# Reshaping a minibinder against a DUF664 protein

Our target is a DUF664 domain-containing protein from a Dehalococcoidia bacterium.

Target sequence: MDAVGLRELYDHHAWAMDRLLARAMEVPPERAAEASRPDGLSLRDTLAHIVSAEGRWLRRFQRREEHVRFRPDSVAGVAMGWMALQAEVRAFLAGLEPADLGRAIERDPGPRDRGTLAAGITHVLMHSAQHRAEAAELLTRLGYSPGQLDYMEFLDIRELDLPFHRSP

Starting minibinder: SEEERQVVALLLKLYSRIRRSGEDNEAVEKFIVAIEELQGAKPPDNAPEIIDILEEVLDNPNATNEDYEEAARKLIEVLRRQ

Co-folded model of the target and the binder:
């Protein structure tokens, strides 16, 4: 996996998150906060977990030690946190050189510290996809389906918006 | 409140629009500053003014990056007035 490929996968993730959150904001706030999963988590909690986990991993990649609590009380709060986080992650990904991807995540890795930066970024993308599917299922059950969020749908929409190939 | 939710929905729509064409630009940078001001833990006193700014630029089919930058500057000014 190279840096260009990881940035393209992140573009899909961000696109899918934008669509999920836009649709989720149409859900009445009481319903979005209601326990809806067998584990007692709500739609808001599910979306908040994606953003919170991505933010924690970003700080780990940047070897930052500050603890940041992200516990929004609304989908709108999740969306605000998401927009800020997306900007940080995109700046981080834009600064990656190919050689950086083989770097250990931790500065001084112990026996239990595993993985390269490439593996960590891949984990964030896969973890997010898992929870995006859970959020999409909840939205669909509430009557607010976000539609198709797969990679091929993303490519189709991106091609239609490209100025060089845009019809009209 | 409903106005606050509308502000965030419009922000998400605008941010998504400016990001779809790809790389970093001046409008994105200024827009991030506006988002950070809103996260300052205080609900905006002037949600209708913020909504007007966002809707004006979103309703302009010919909006340029300069128009987006101007909208972000206006938002930052309104948010910092508190």
């Amino acid at each position: 996996m190279d840096a260009v490929g990881l940035r393209e996968l992140y573009d899909h993730h961000a696109w899918a998150m934008d669509r999920l959150l836009a649709r989720a904001m149409e859900v009445p706030p009481e319903r979005a906060a209601e326990a809806s999963r067998p584990d007692g988590l709500s739609l808001r909690d599910t979306l908040a977990h994606i953003v919170s986990a991505e933010g924690r991993w970003l700080r780990r990649f940047q070897r930052r030690e500050e603890h940041v609590r992200f516990r929004p009380d609304s989908v709108a709060g999740v969306a605000m946190g998401w927009m800020a986080l997306q900007a940080e992650v995109r700046a981080f990904l834009a600064g990656l050189e190919p050689a950086d991807l083989g770097r250990a995540i931790e500065r001084d890795p112990g026996p239990r510290d595993r993985g390269t930066l490439a593996a960590g970024i891949t984990h964030v993308l896969m973890h997010s996809a898992q929870h995006r599917a859970e959020a999409a299922e909840l939205l669909t059950r509430l009557g607010y389906s976000p539609g198709q969020l797969d990679y091929m749908e993303f490519l189709d929409i991106r091609e239609l918006d490209l100025p060089f190939h845009r019809s009209p | 409140s409903e106005e606050e939710r509308q502000v965030v929905a419009l922000l998400l729509k605008l941010y998504s629009r400016i990001r779809r064409s790809g790389e970093d630009n001046e409008a994105v940078e200024k827009f991030i500053v506006a988002i950070e001001e809103l996260q300052g833990a205080k609900p905006p006193d002037n949600a209708p003014e913020i909504i007007d700014i966002l809707e004006e630029v979103l309703d302009n089919p010919n909006a340029t990056n300069e128009d987006y930058e101007e909208a972000a500057r206006k938002l930052i000014e309104v948010l910092r007035r508190q």

Every structure and binding outcome here was predicted by computer, and none was measured.

## Step 1: A9D, R20F, L38R

We began with three replacements in the binder. A9 had just grazed target M25, R20 had formed a salt bridge with target D161, and L38 had rested on target M80.

Edited this way, the binder was predicted to bind far less strongly, with no reliable placement on the target. Losing a salt bridge could have hurt, as could putting charges beside greasy methionines, but we could not separate these effects.

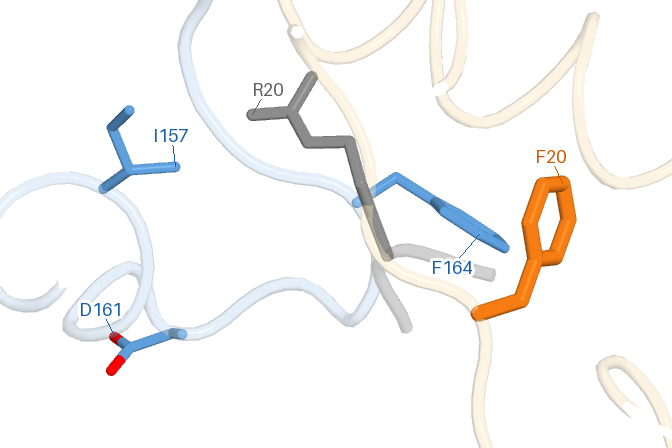
R20F near target I157, D161 and F164, with the old side chain gray, the new one orange and the target blue. Here and below, any dashes link polar atoms that lie close in one sampled model; the text counts only contacts that most of the models share.

## Step 2: V8M, I35V, L38F

Binder V8 had sat against target M25, A76 and M80. On the binder's second helix, I35 had touched target M83, and L38 target M80.

When these replacements entered the starting design, predicted binding was greatly weakened, and no dependable complex emerged. All three kept their hydrophobic character, so size or shape may have been the trouble.

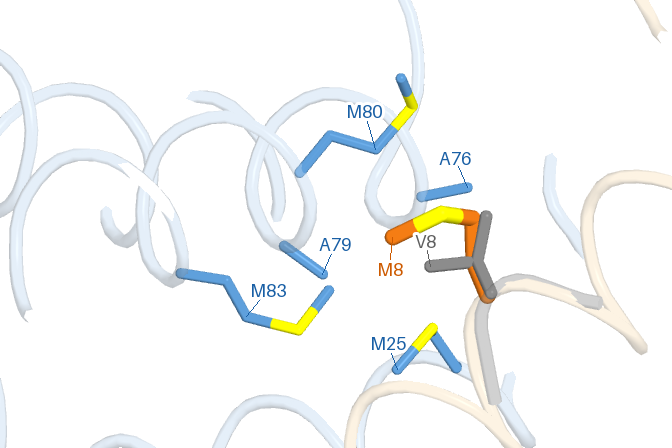
V8M beside target M25, A76 and M80.

## Step 3: V8A, R73H, R80M

Here binder V8, against target M25, A76 and M80, became smaller. R73 and R80, on the binder's fourth helix, had made no lasting contact with the target.

As for this trio, the binder ended up binding better in the model and became the current lead. A8 kept target A76 and M80 but released M25. Binder A9 now packed against M25, and L12 added target D18 and M25, while binder R5 lost its hydrogen bond to the M25 backbone. Perhaps alanine let the first helix settle closer. The other two positions stayed off the interface, though their contribution could not be excluded.

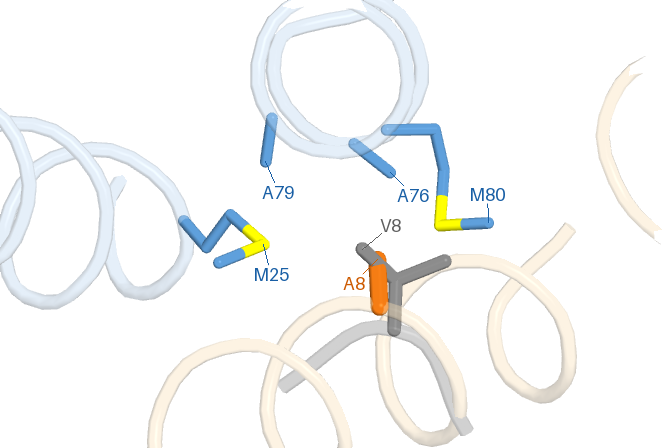
V8A beside target M25, A76, A79 and M80.

## Step 4: R5Q, L12Q, R19A

In the current lead, R5 had touched target M25, and L12 had nestled among target D18, L21, A22, M25 and M83. Binder R19 had leaned on target R90 despite their shared positive charge.

With these replacements, the binder was expected to bind much less strongly and had no credible docking position. A polar amide in leucine's largely hydrophobic niche was one plausible cause among the three changes.

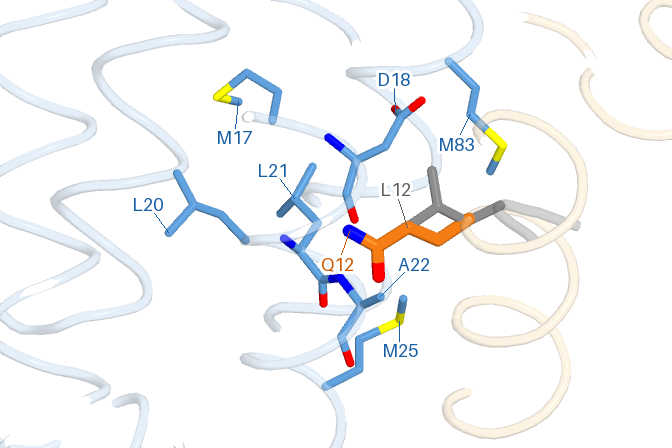
L12Q, overlaid on the earlier design's pose, near target L21, A22, M25 and M83.

## Step 5: A8S, L12V, Q39V

Binder A8 had touched target A76 and M80, L12 had filled the niche between target L21 and M83, and Q39 had lain on target M80.

When these were introduced, modelled binding dropped sharply, leaving the pose uncertain. Serine brought a hydroxyl to a nonpolar patch, and valine shortened the reach of position 12. Either might have mattered, as might Q39V.

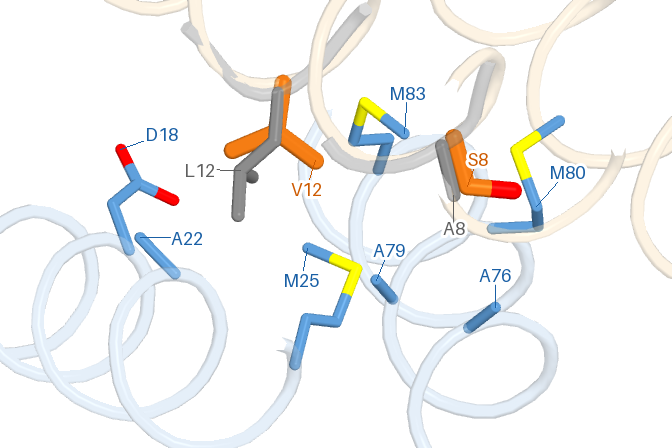
L12V and A8S, overlaid on the earlier design's pose, near target M25, A76, M80 and M83.

## Step 6: A8G, Y15W, R19H

All three sat on the binder's first helix: A8 against target A76 and M80, Y15 against target M83 and Q86, and R19 against target R90.

As for this set, the binder ended up far worse in predicted binding, without a trustworthy pose. Glycine tends to loosen helices and tryptophan needs extra room, so any relief from removing a like charge may have been swamped.

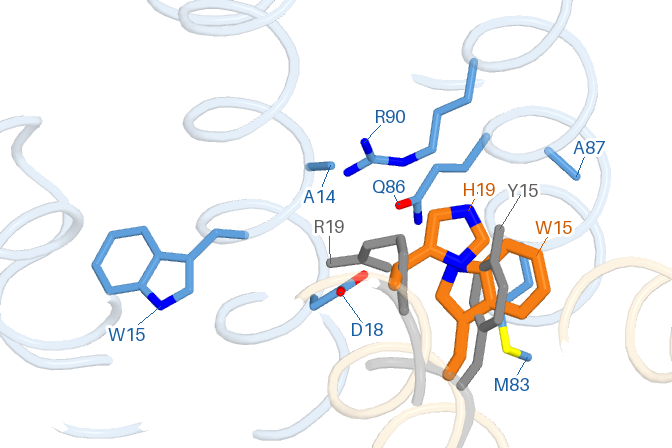
Y15W and R19H near target M83, Q86, A87 and R90.

## Step 7: L12A

Next came a single replacement, at the binder leucine that had touched target D18, L21, A22, M25 and M83.

With alanine there, the binder was predicted to bind far less strongly, and the model could not place it with confidence. Alanine suits helices well, so the likely cause was the space it left unfilled.

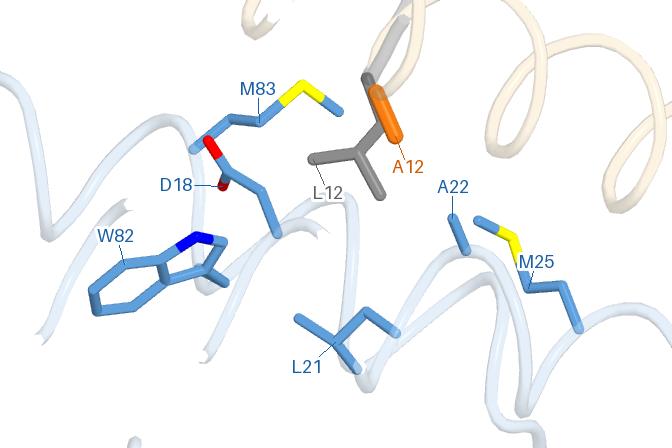
L12A, overlaid on the earlier design's pose, near target L21, A22, M25 and M83.

## Step 8: L11F, L12V, Q39H

Binder L11 had packed against target M80 and M83, its neighbor L12 had occupied the niche beside target L21, and Q39 had touched target M80.

When these replacements went in, computed binding was severely weakened, with no convincing complex. The shorter side chain at 12 was again a suspect, which left the two new rings hard to judge.

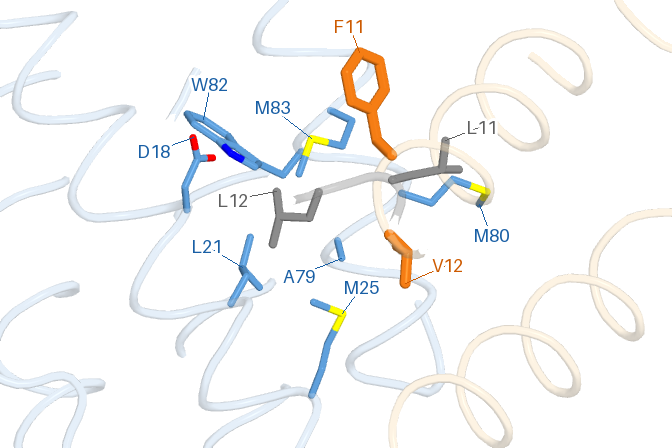
L12V and L11F near target L21, M25, M80 and M83.

## Step 9: L12I

What about leucine's isomer? This replacement changed only the branching of the binder side chain that had sat among target D18, L21, A22, M25 and M83.

As for L12I, the binder ended up binding much worse in the prediction, and no reliable pose remained. Isoleucine matches leucine in size and greasiness but branches next to the backbone. Together with L12A, this suggested that the site needed leucine's particular shape and reach.

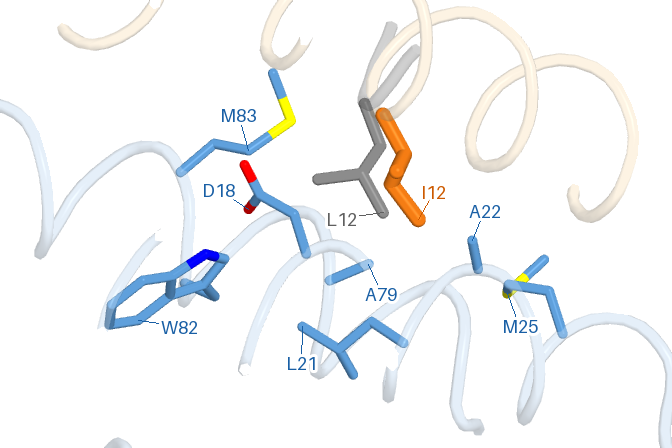
L12I near target L21, A22, M25 and M83.

## Step 10: I32M

On the binder's second helix, I32 had rested against target A87.

With methionine in its place, the binder was expected to bind less strongly. M32 still touched A87, so the contacts did not explain the loss. Its greater flexibility may have played a part.

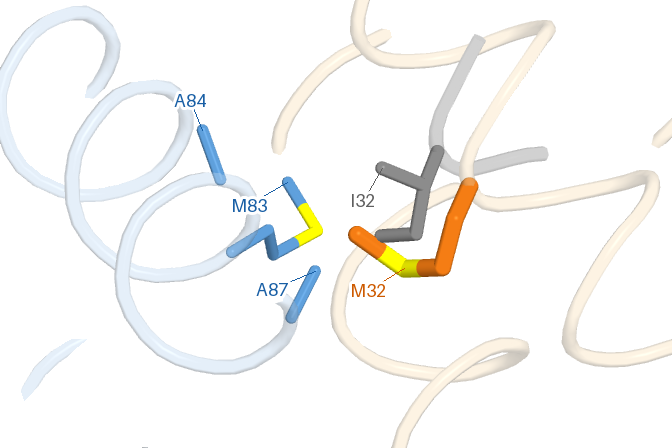
I32M near target M83, A84 and A87.

## Step 11: R5T, A9I, Y15E

Binder R5 and A9 had both touched target M25, while Y15 had covered target M83 and Q86.

When these entered the current lead, predicted binding fell steeply, and the binder found no secure position. Glutamate put a charge where a ring had covered methionine, and threonine and isoleucine both branch close to the helix backbone. Any of these could have contributed.

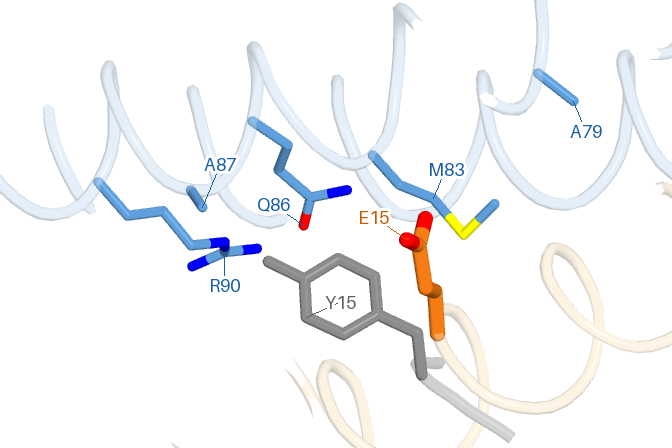
Y15E, overlaid on the earlier design's pose, near target M83, Q86 and R90.

## Step 12: A9Y

Binder A9, which had touched only target M25, now received a large aromatic side chain.

As for A9Y, the binder ended up binding far better in the model, and this became the current lead. Y9 packed against target A22, M25, P163 and F164 and hydrogen-bonded to the backbone of the last two. The pose shifted: binder L12 and S16 reached target L162, and binder R17 formed a salt bridge with target D161. Meanwhile binder L12 let go of target M25, I32 of A87, and I35 of M83.

Tyrosine seemed to bridge a target helix and the loop near the target's C-terminus, with its ring supplying packing and its hydroxyl a polar anchor.

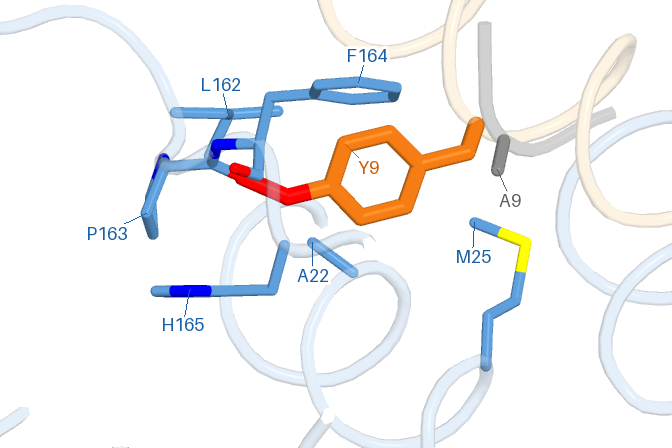
A9Y among target A22, M25, P163 and F164.

## Step 13: L12E, E29S, E36R

In the current lead, L12 had touched target D18, L21, A22, M83 and L162. Binder E29 had touched target A87 and formed a salt bridge with R90, and binder E36 had lain along target M80, G81 and A84.

So edited, the binder was predicted to bind far less strongly, with no dependable pose. Burying a charge at 12 was probably costly, though the removed salt bridge and the charge reversal at 36 could also have hurt.

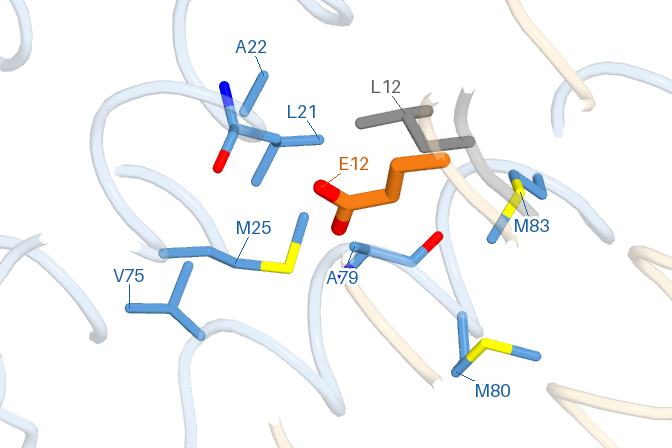
L12E, overlaid on the earlier design's pose, near target L21, A22, M25 and M83.

## Step 14: S16R

Binder S16 had sat against L162 in the target's loop.

When arginine was introduced, modelled binding was greatly weakened. R16 packed against target D18 but came close to the target's own R19, another positive charge. The pose shifted. Binder Y9 lost its hydrogen bond to target P163 and its packing on F164, and binder L12 traded target L162 for M25. Bulk and repulsion likely disturbed the grip on the loop.

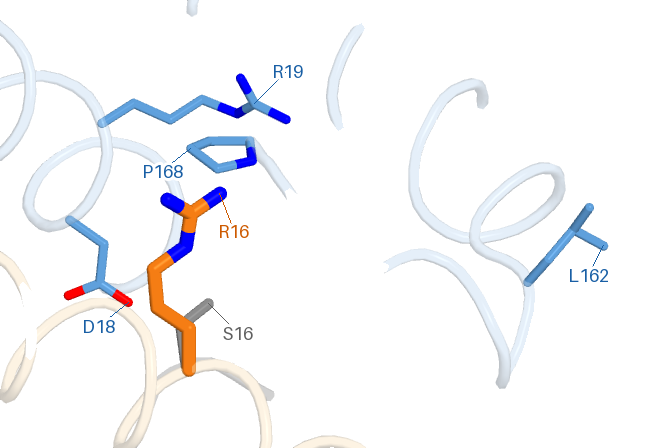
S16R near target D18, R19 and L162.

## Step 15: Y9M, R17H, E29Q

Binder Y9 had linked target A22 and M25 to P163 and F164. Binder R17 had formed a salt bridge with target D161, and binder E29 another with target R90.

As for these three, the binder ended up far worse in computed binding. M9 kept A22 and M25 but lost the loop, H17 touched target F164, and Q29 made no lasting contact. The pose moved, and binder L12 and S16 left target L162. Losing tyrosine's hydrogen bonds probably mattered, but both salt bridges went at the same time.

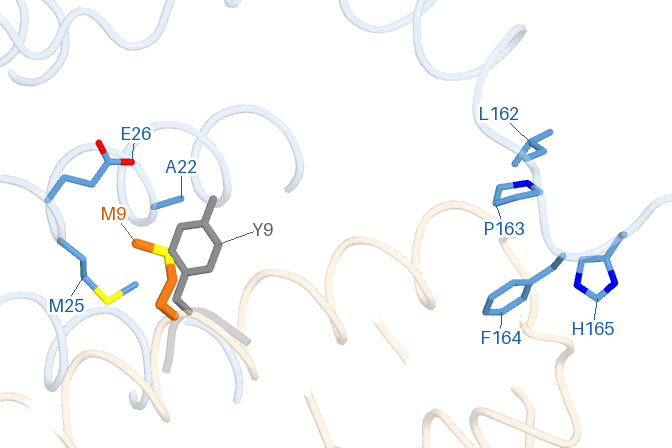
Y9M near target A22, M25, P163 and F164.

## Step 16: L10I

Binder L10, next to the tyrosine, had packed against target F164.

With isoleucine there, the binder was expected to bind much less strongly. I10 made no persistent contact, and binder L12 lost target L162. Binder R5 moved from target M25 to V27 and P29, Y9 gained a hydrogen bond to target E26, and binder E29 left target A87. Leucine's reach to F164 may have helped hold the whole arrangement in place.

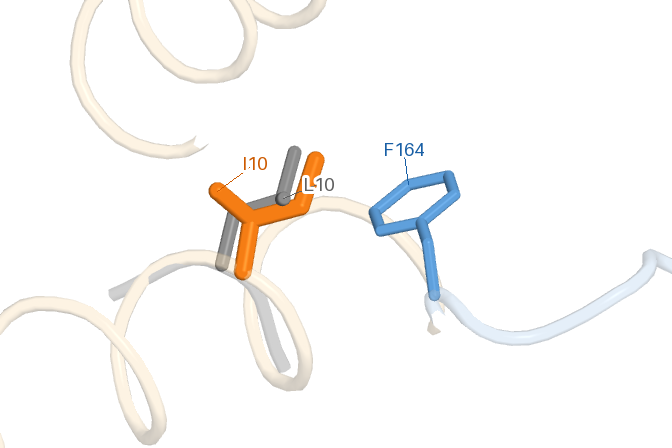
L10I near target F164.

## What this target wants

The best design came from step 12 and carried V8A, A9Y, R73H and R80M. It was predicted to bind far better than the start, with a confidently modelled interface.

Final sequence: SEEERQVAYLLLKLYSRIRRSGEDNEAVEKFIVAIEELQGAKPPDNAPEIIDILEEVLDNPNATNEDYEEAAHKLIEVLMRQ

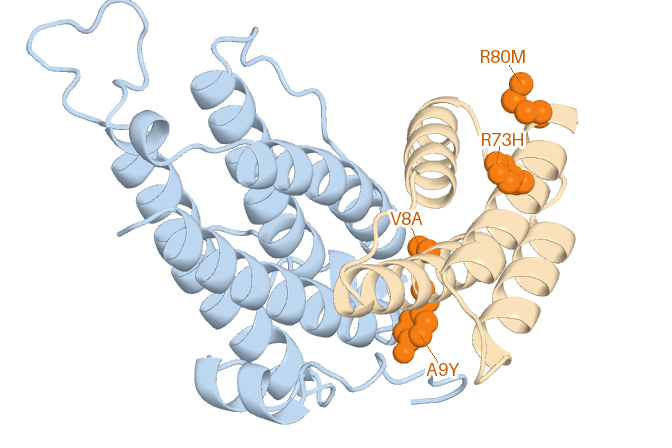
The final complex, with the target pale blue, the binder pale orange and side chains that differ from the start as orange spheres.

The predictions favored a first helix that joined the target's methionine-rich helical surface to its C-terminal loop. The clearest preferences were tyrosine at binder position 9, reaching the backbone of target P163 and F164, leucine at 12 between target L21, M83 and L162, and leucine at 10 against target F164. Small serine suited position 16 better than arginine, and isoleucine suited 32 better than methionine. Alanine at 8 was favored too, though it was never tested alone.

Around that core, binder L11 and Y15 covered target M83, binder R17 and R20 paired with target D161, and binder D24 and E29 paired with target R90. These looked worth keeping, although no step isolated them.

The predictions argued against shrinking position 12, against isoleucine at 10 or 12, against a bulky positive residue at 16 and, less directly, against polar or charged groups on the hydrophobic patch. At the close-packed positions, even a leucine isomer was too different.